Minibinder design against the putative HNH nuclease YajD

Target, Clostridium YajD (possibly a single domain): MPKQICKYIGCNQLINKGEVYCKKHKVKMEERMKANYKFYDYNRKDSKEWKFYKTKWWEQLRVNVLLAYNYIDVYVYYIENRIAKANTVHHIIPIKDDWDKRDDIENLFPLSESTHKKIHELYENDKAKTQALLIELLEKFRNGVPPTKAPPP

Starting binder: MSKKEELEKKADELFEEIEKSGKKAKKKWKEAGLDEEVLEEIQEEFYQDNMKNFDKIIALQEKAAKQ

Computed backbone of the complex, before any changes:
Amino acid sequence: MPKQICKYIGCNQLINKGEVYCKKHKVKMEERMKANYKFYDYNRKDSKEWKFYKTKWWEQLRVNVLLAYNYIDVYVYYIENRIAKANTVHHIIPIKDDWDKRDDIENLFPLSESTHKKIHELYENDKAKTQALLIELLEKFRNGVPPTKAPPP
Amino acid sequence: MSKKEELEKKADELFEEIEKSGKKAKKKWKEAGLDEEVLEEIQEEFYQDNMKNFDKIIALQEKAAKQ
Repeated sequence: MPKQICKYIGCNQLINKGEVYCKKHKVKMEERMKANYKFYDYNRKDSKEWKFYKTKWWEQLRVNVLLAYNYIDVYVYYIENRIAKANTVHHIIPIKDDWDKRDDIENLFPLSESTHKKIHELYENDKAKTQALLIELLEKFRNGVPPTKAPPP
Repeated sequence: MSKKEELEKKADELFEEIEKSGKKAKKKWKEAGLDEEVLEEIQEEFYQDNMKNFDKIIALQEKAAKQ
């Protein structure tokens, strides 16, 4: 039977070619999907966003961004003063809000799944403030600015 | 030097290794241009070279936090 590697970032589990995720990560992705079920339903099948995420171009871009930041969760690095592994890439300005920025490297932020969930919550409280913070953190990282030793608020 | 500081210093040393590996990977990427197959090879090499170091850093940071 042909095998492939689970598509979850950083996972090396071999799976059958007809599957996308290993059992563990399939459950994780299903939980994420259920949390967004009502919002996601009308956009799921045919949206430009959904189609973009399926392209080879997006797959390459995602890997390029992760490599550019050494697979470091840049939010955890500065805000929590610790090293965590990034496993996804977040659009600072969502594709829905500005299609032309979908592949702008400066709009792409490496982070872990848990940080991604936190960022969505922060967007709900103050989207503009959170976006400005993420842009600032990327710029700090690209300029080699180390995190401060101050504990996060 | 406290135990916490020793653990944090060890984590910092491993992080420096990841940074060195990242600079090497980016240099290879620039020299290869935008060849997607070469980029996939560079990404896989970086991941394989550094996965153990990430795990060690996380463990050291967790232990230091409990001091």

The site included target helix residues K56, V63, N64, L67, A68 and Y77, and loop residues N70, Y71, I72 and R82 to K85. The binder met it with two helices. All structures were modeled, and the effects on binding are estimates that no experiment has tested. Substitutions were all in the binder, and each variant was compared with the parent sequence, the best design up to that point.

Variant 1 combined I18V, E44K and F54L. I18 had grazed target N70, E44 had no steady contact, and F54 had packed on target Y71, I72, I83 and K85. With these adopted, the target was predicted to be held more tightly, and this became the parent sequence. V18 packed on N70, L54 gave up I83, and K44 stayed free. The pose shifted, bringing binder Y47 and M51 onto target Y71 in place of binder Q43, and binder N50 hydrogen-bonded to the target N70 backbone. Smaller side chains may have allowed this reseating.

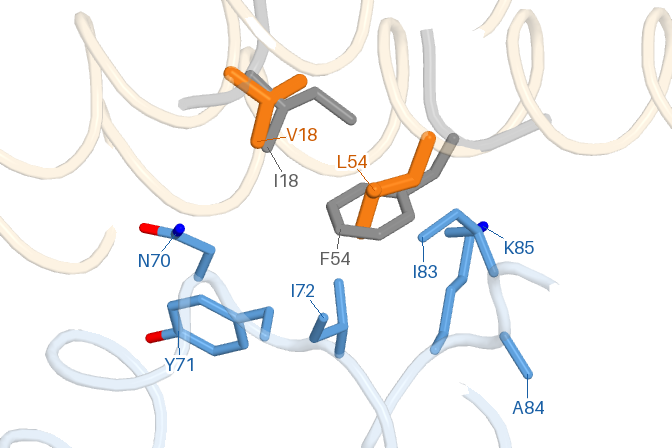
F54L and I18V near target N70, Y71, I72 and K85, with old side chains gray, new ones orange and target residues blue. Throughout, dashed lines are the polar contacts of just the one model drawn; the description keeps to bonds found in a majority of the models.

Variant 2 carried K26L, at a lysine that had packed on target A68. The predicted affinity fell, and the substitution was dropped. Leucine still reached A68, but binder W29, F46 and N50 lost contacts with target L67, Y71 and N70, respectively. The branched side chain may have disturbed the surrounding fit.

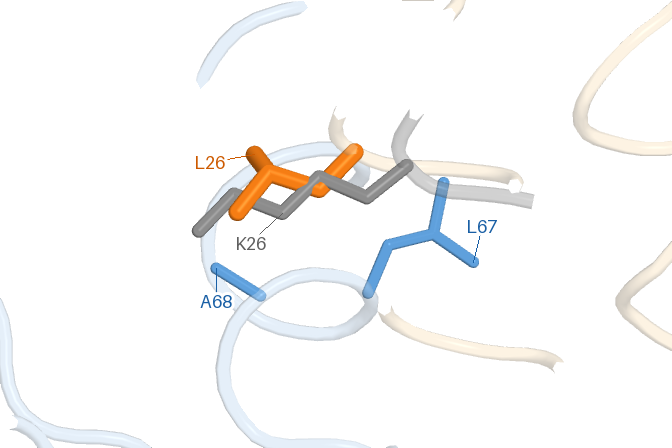
K26L beside target L67 and A68.

Variant 3 combined A25E, Q43N and L54F. A25 had rested on target L67, Q43 on target V63, and L54 on target Y71, I72 and K85. With these installed, the binder was predicted to be far inferior, and none was kept. No reliable pose emerged. The starting design had accommodated F54, so a charge against L67 or the shortened residue 43 seemed likelier causes.

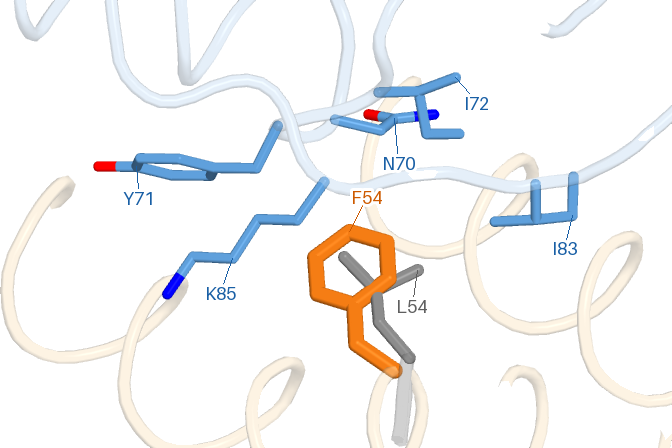
L54F near target Y71, I72, I83 and K85.

Variant 4 carried A25L alone, enlarging the alanine that lay against target L67. The modeled hold on the target was essentially unchanged, and the parent sequence stayed. Leucine made no steady contact, so its extra nonpolar surface apparently went unused.

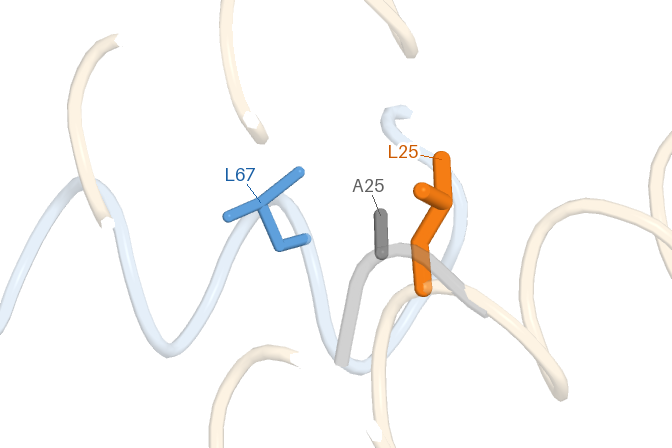
A25L beside target L67.

Variant 5 paired E19F with Y47K. E19 had only brushed target N70, and Y47 had packed on target Y71. Against the target, the pair made for a worse predicted binder and was set aside. The pose shifted, F19 reached target F141, and K47 still lay on Y71. Losing ring-to-ring packing at Y71 may have outweighed the new contact.

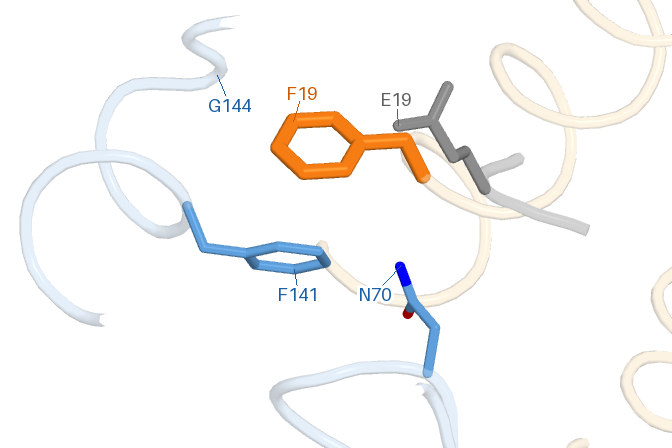
E19F near target N70 and F141.

Variant 6 paired F15L with Q61E. F15 had packed on target I72, Y77 and I83, while Q61 had touched target R82 and I83 and hydrogen-bonded to the I83 backbone. Once both were adopted, the target was expected to be held more tightly, and this became the parent sequence. L15 retained only I83, and E61 kept the glutamine's contacts. A negative charge near R82 may have helped, although no salt bridge appeared and neither substitution was tried alone.

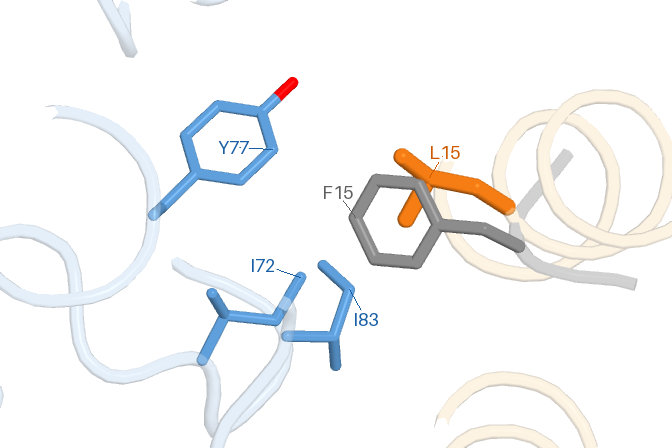
F15L near target I72, Y77 and I83.

Variant 7 paired L15K with E36K. L15 had packed on target I83, and E36 had formed a salt bridge with target K56. The computed affinity fell sharply, and both were discarded. K15 still touched I83, but K36 lost hold of the target and binder E61 no longer packed on I83. Charge repulsion from K56 and a charge beside nonpolar I83 were both plausible costs.

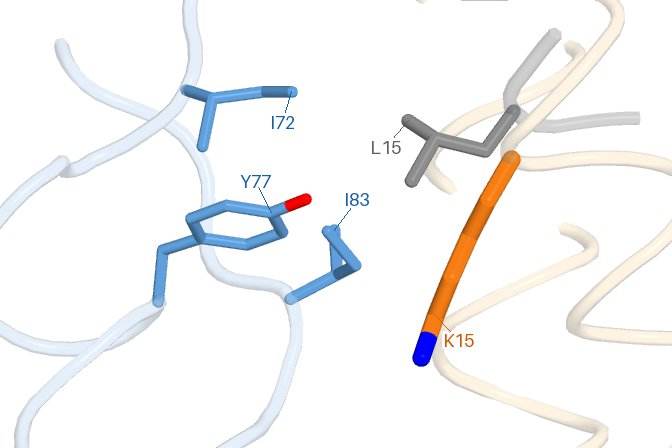
L15K near target I72, Y77 and I83.

Variant 8 carried M51Y, at a methionine that had packed on target Y71 and K85. With tyrosine installed, the binder was predicted to be far inferior, so methionine stayed. Y51 touched only K85, binder N50 lost its hydrogen bond to the target N70 backbone, and contacts around binder W29 rearranged. The rigid ring probably could not fit where flexible methionine had.

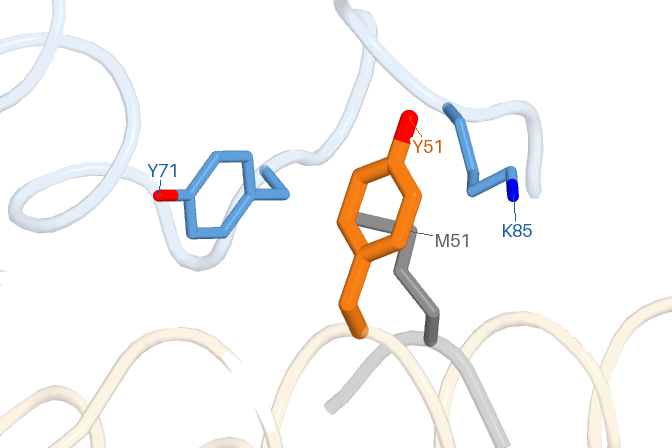
M51Y beside target Y71 and K85.

Variant 9 paired E36R with I58F. E36 had been salt-bridged to target K56, and I58 had packed on target I83. The predicted hold loosened greatly, and neither was retained. The model gave no trustworthy pose. As in variant 7, a positive residue 36 may have repelled K56, though crowding by F58 could also have contributed.

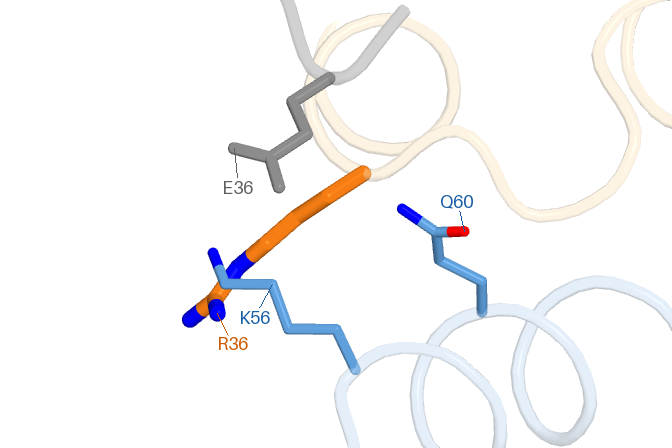
E36R near target K56 and Q60, with the variant laid onto the earlier design's pose.

Variant 10 paired V18R with D55E. V18 had packed on target N70, and D55 had formed a salt bridge with target K85. Together they made for a much worse predicted binder and were dropped. The binder could not be placed with confidence. Since D55E preserved the charge, the long, charged arginine was the stronger suspect.

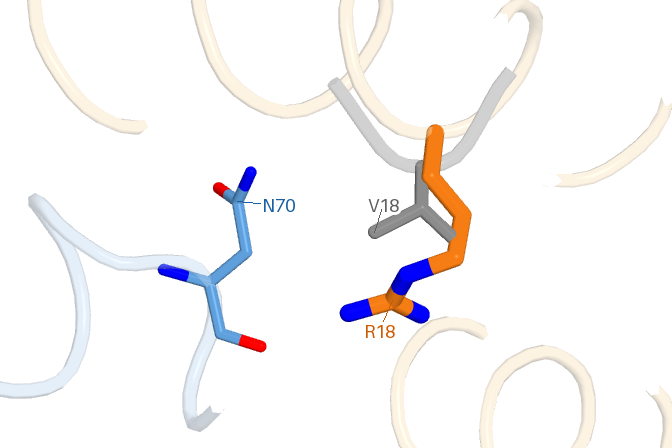
V18R beside target N70, with the variant laid onto the earlier design's pose.

Variant 11 paired E19F with Q48K. E19 had skimmed target N70, and Q48 had no steady contact. With both adopted, the target was predicted to be held more tightly, and this became the parent sequence. F19 packed on target I72 and F141, while K48 made no steady contact. The ring's cover of this nonpolar patch was the likely gain, which pointed to Y47K as the liability in variant 5, although the parent sequences differed.

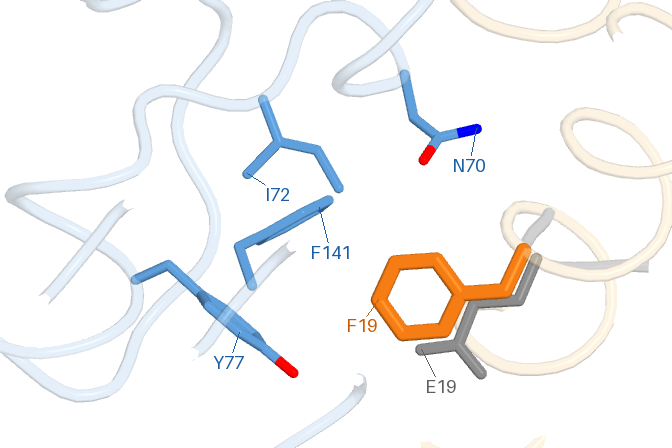
E19F near target I72, Y77 and F141, with the old binder laid onto the new pose.

Variant 12 combined G33Y, in the binder's loop, with L39I. Neither original residue had steadily touched the target. The expected affinity fell, and the parent sequence stood. The new residues made no steady contact either, and binder Q43 traded packing on target V63 for a hydrogen bond to target N64. These contacts did not explain the result; the loop may have needed glycine's flexibility.

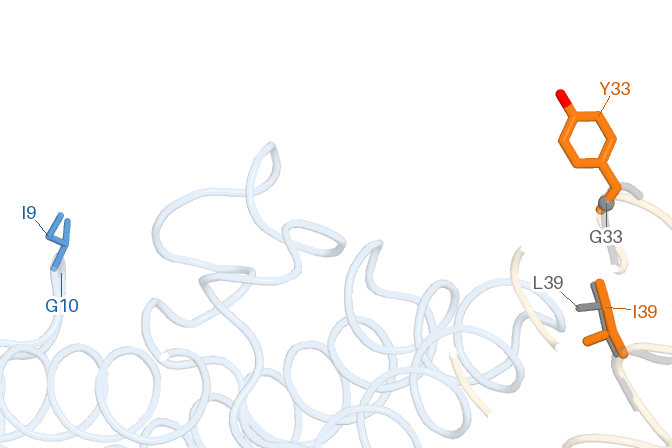
G33Y and L39I, with target I9 and G10.

Variant 13 paired F19Q with Y47R. F19 had packed on target I72 and F141, and Y47 on target Y71. With these installed, the binder was modeled as far inferior, and both were rejected. Q19 merely grazed target N70 and Y77. R47 stayed on Y71, but binder F46 left it. New contacts with target H25, K28 and R32 evidently did not offset the loss of the aromatic rings.

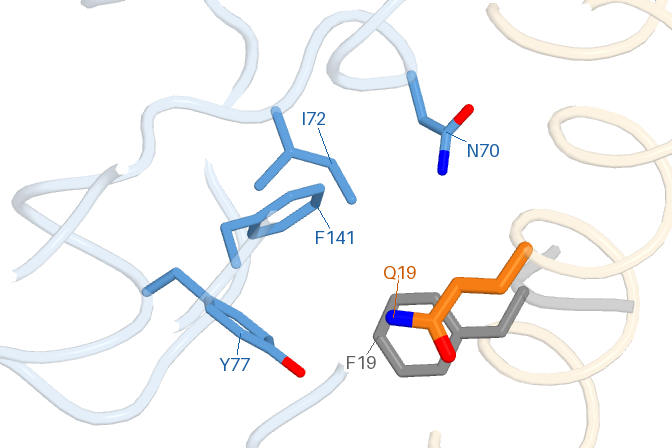
F19Q near target N70, I72, Y77 and F141.

Variant 14 carried W29V, at a tryptophan that had packed on target N64 and L67. The predicted hold tightened, and this became the parent sequence. Valine kept the L67 contact, and binder Q43 gained a hydrogen bond to N64. Removing the bulky ring probably let the glutamine reach N64 while still packing on target V63.

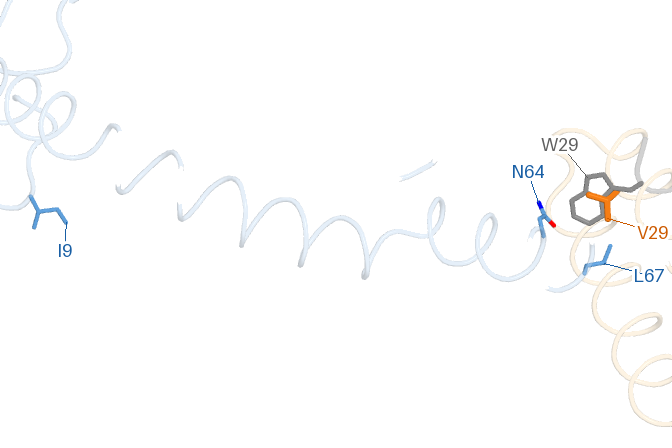
W29V near target N64 and L67.

Variant 15 combined L39R, D55R and I58R. L39 had lightly touched target Q60, D55 had been salt-bridged to target K85, and I58 had packed on target I83 and K85. The arginines made for a far worse predicted binder, and none was kept. No dependable pose was found. Positive charges at 55 and 58 probably repelled K85.

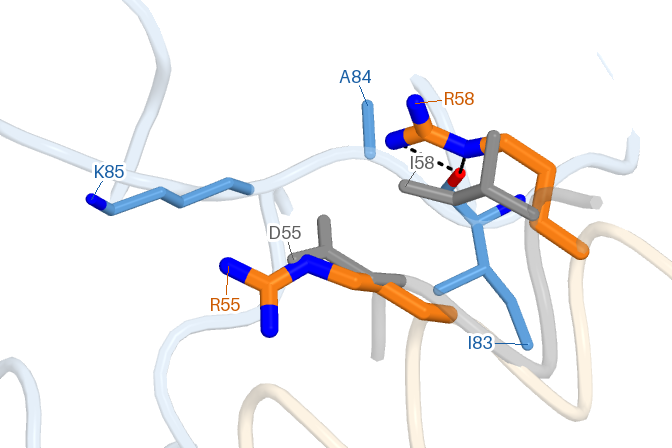
I58R and D55R near target I83, A84 and K85.

Variant 16 paired K26N with D55N. K26 had packed on target A68, and D55 had been paired by charge with target K85. With both adopted, the target was predicted to be held about equally tightly, and the parent sequence stayed. N26 only brushed target L67 and A68, and binder F19 lost target I72. N55 hydrogen-bonded to K85, suggesting that a neutral polar partner could suffice there.

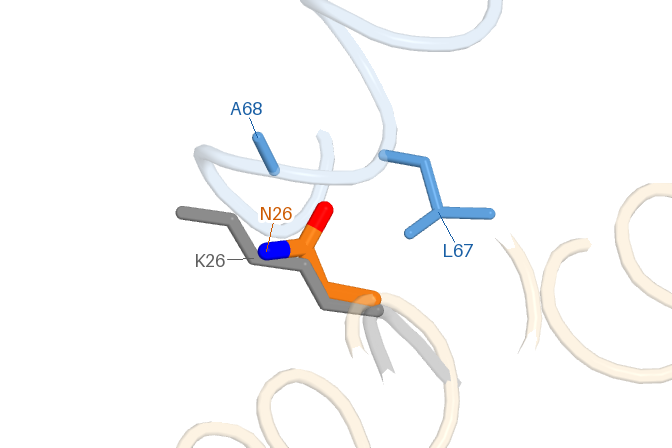
K26N beside target L67 and A68.

The best design overall was variant 14, carrying F15L, I18V, E19F, W29V, E44K, Q48K, F54L and Q61E. It had a confidently modeled interface and was predicted to bind far better than the starting binder.

Final binder: MSKKEELEKKADELLEEVFKSGKKAKKKVKEAGLDEEVLEEIQKEFYKDNMKNLDKIIALEEKAAKQ

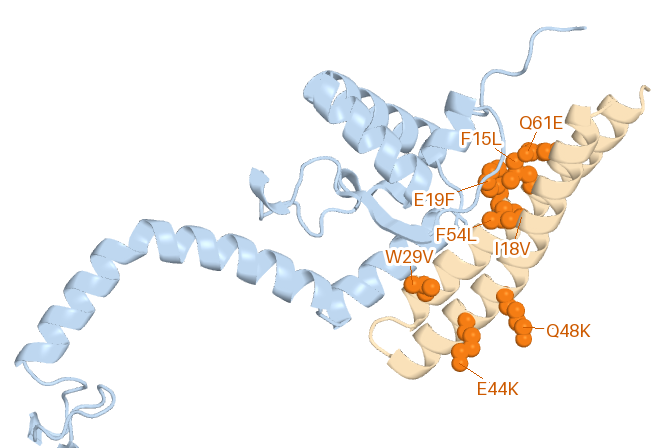
The final complex, with the target pale blue, the binder pale orange and side chains that differ from the start as orange spheres.

The predictions favored nonpolar cover of the target's loops: binder F46, Y47, flexible M51 and L54 around target Y71; binder L15, I57 and I58 on target I83; and an aromatic ring at binder 19 against target I72 and F141. Compact side chains suited binder 18, against target N70, and binder 29, against target L67. Binder N50 and Q43 supplied hydrogen bonds to the target N70 backbone and target N64.

Opposite the target's basic residues, the models favored binder E36 for K56, binder E61 near R82, and aspartate or perhaps asparagine at binder 55 for K85. They disfavored tyrosine at binder 51 and leucine at binder 26. Positive charge at binder 15, 18, 36, 47, 55 or 58 also appeared best avoided, although each was tried only alongside other substitutions.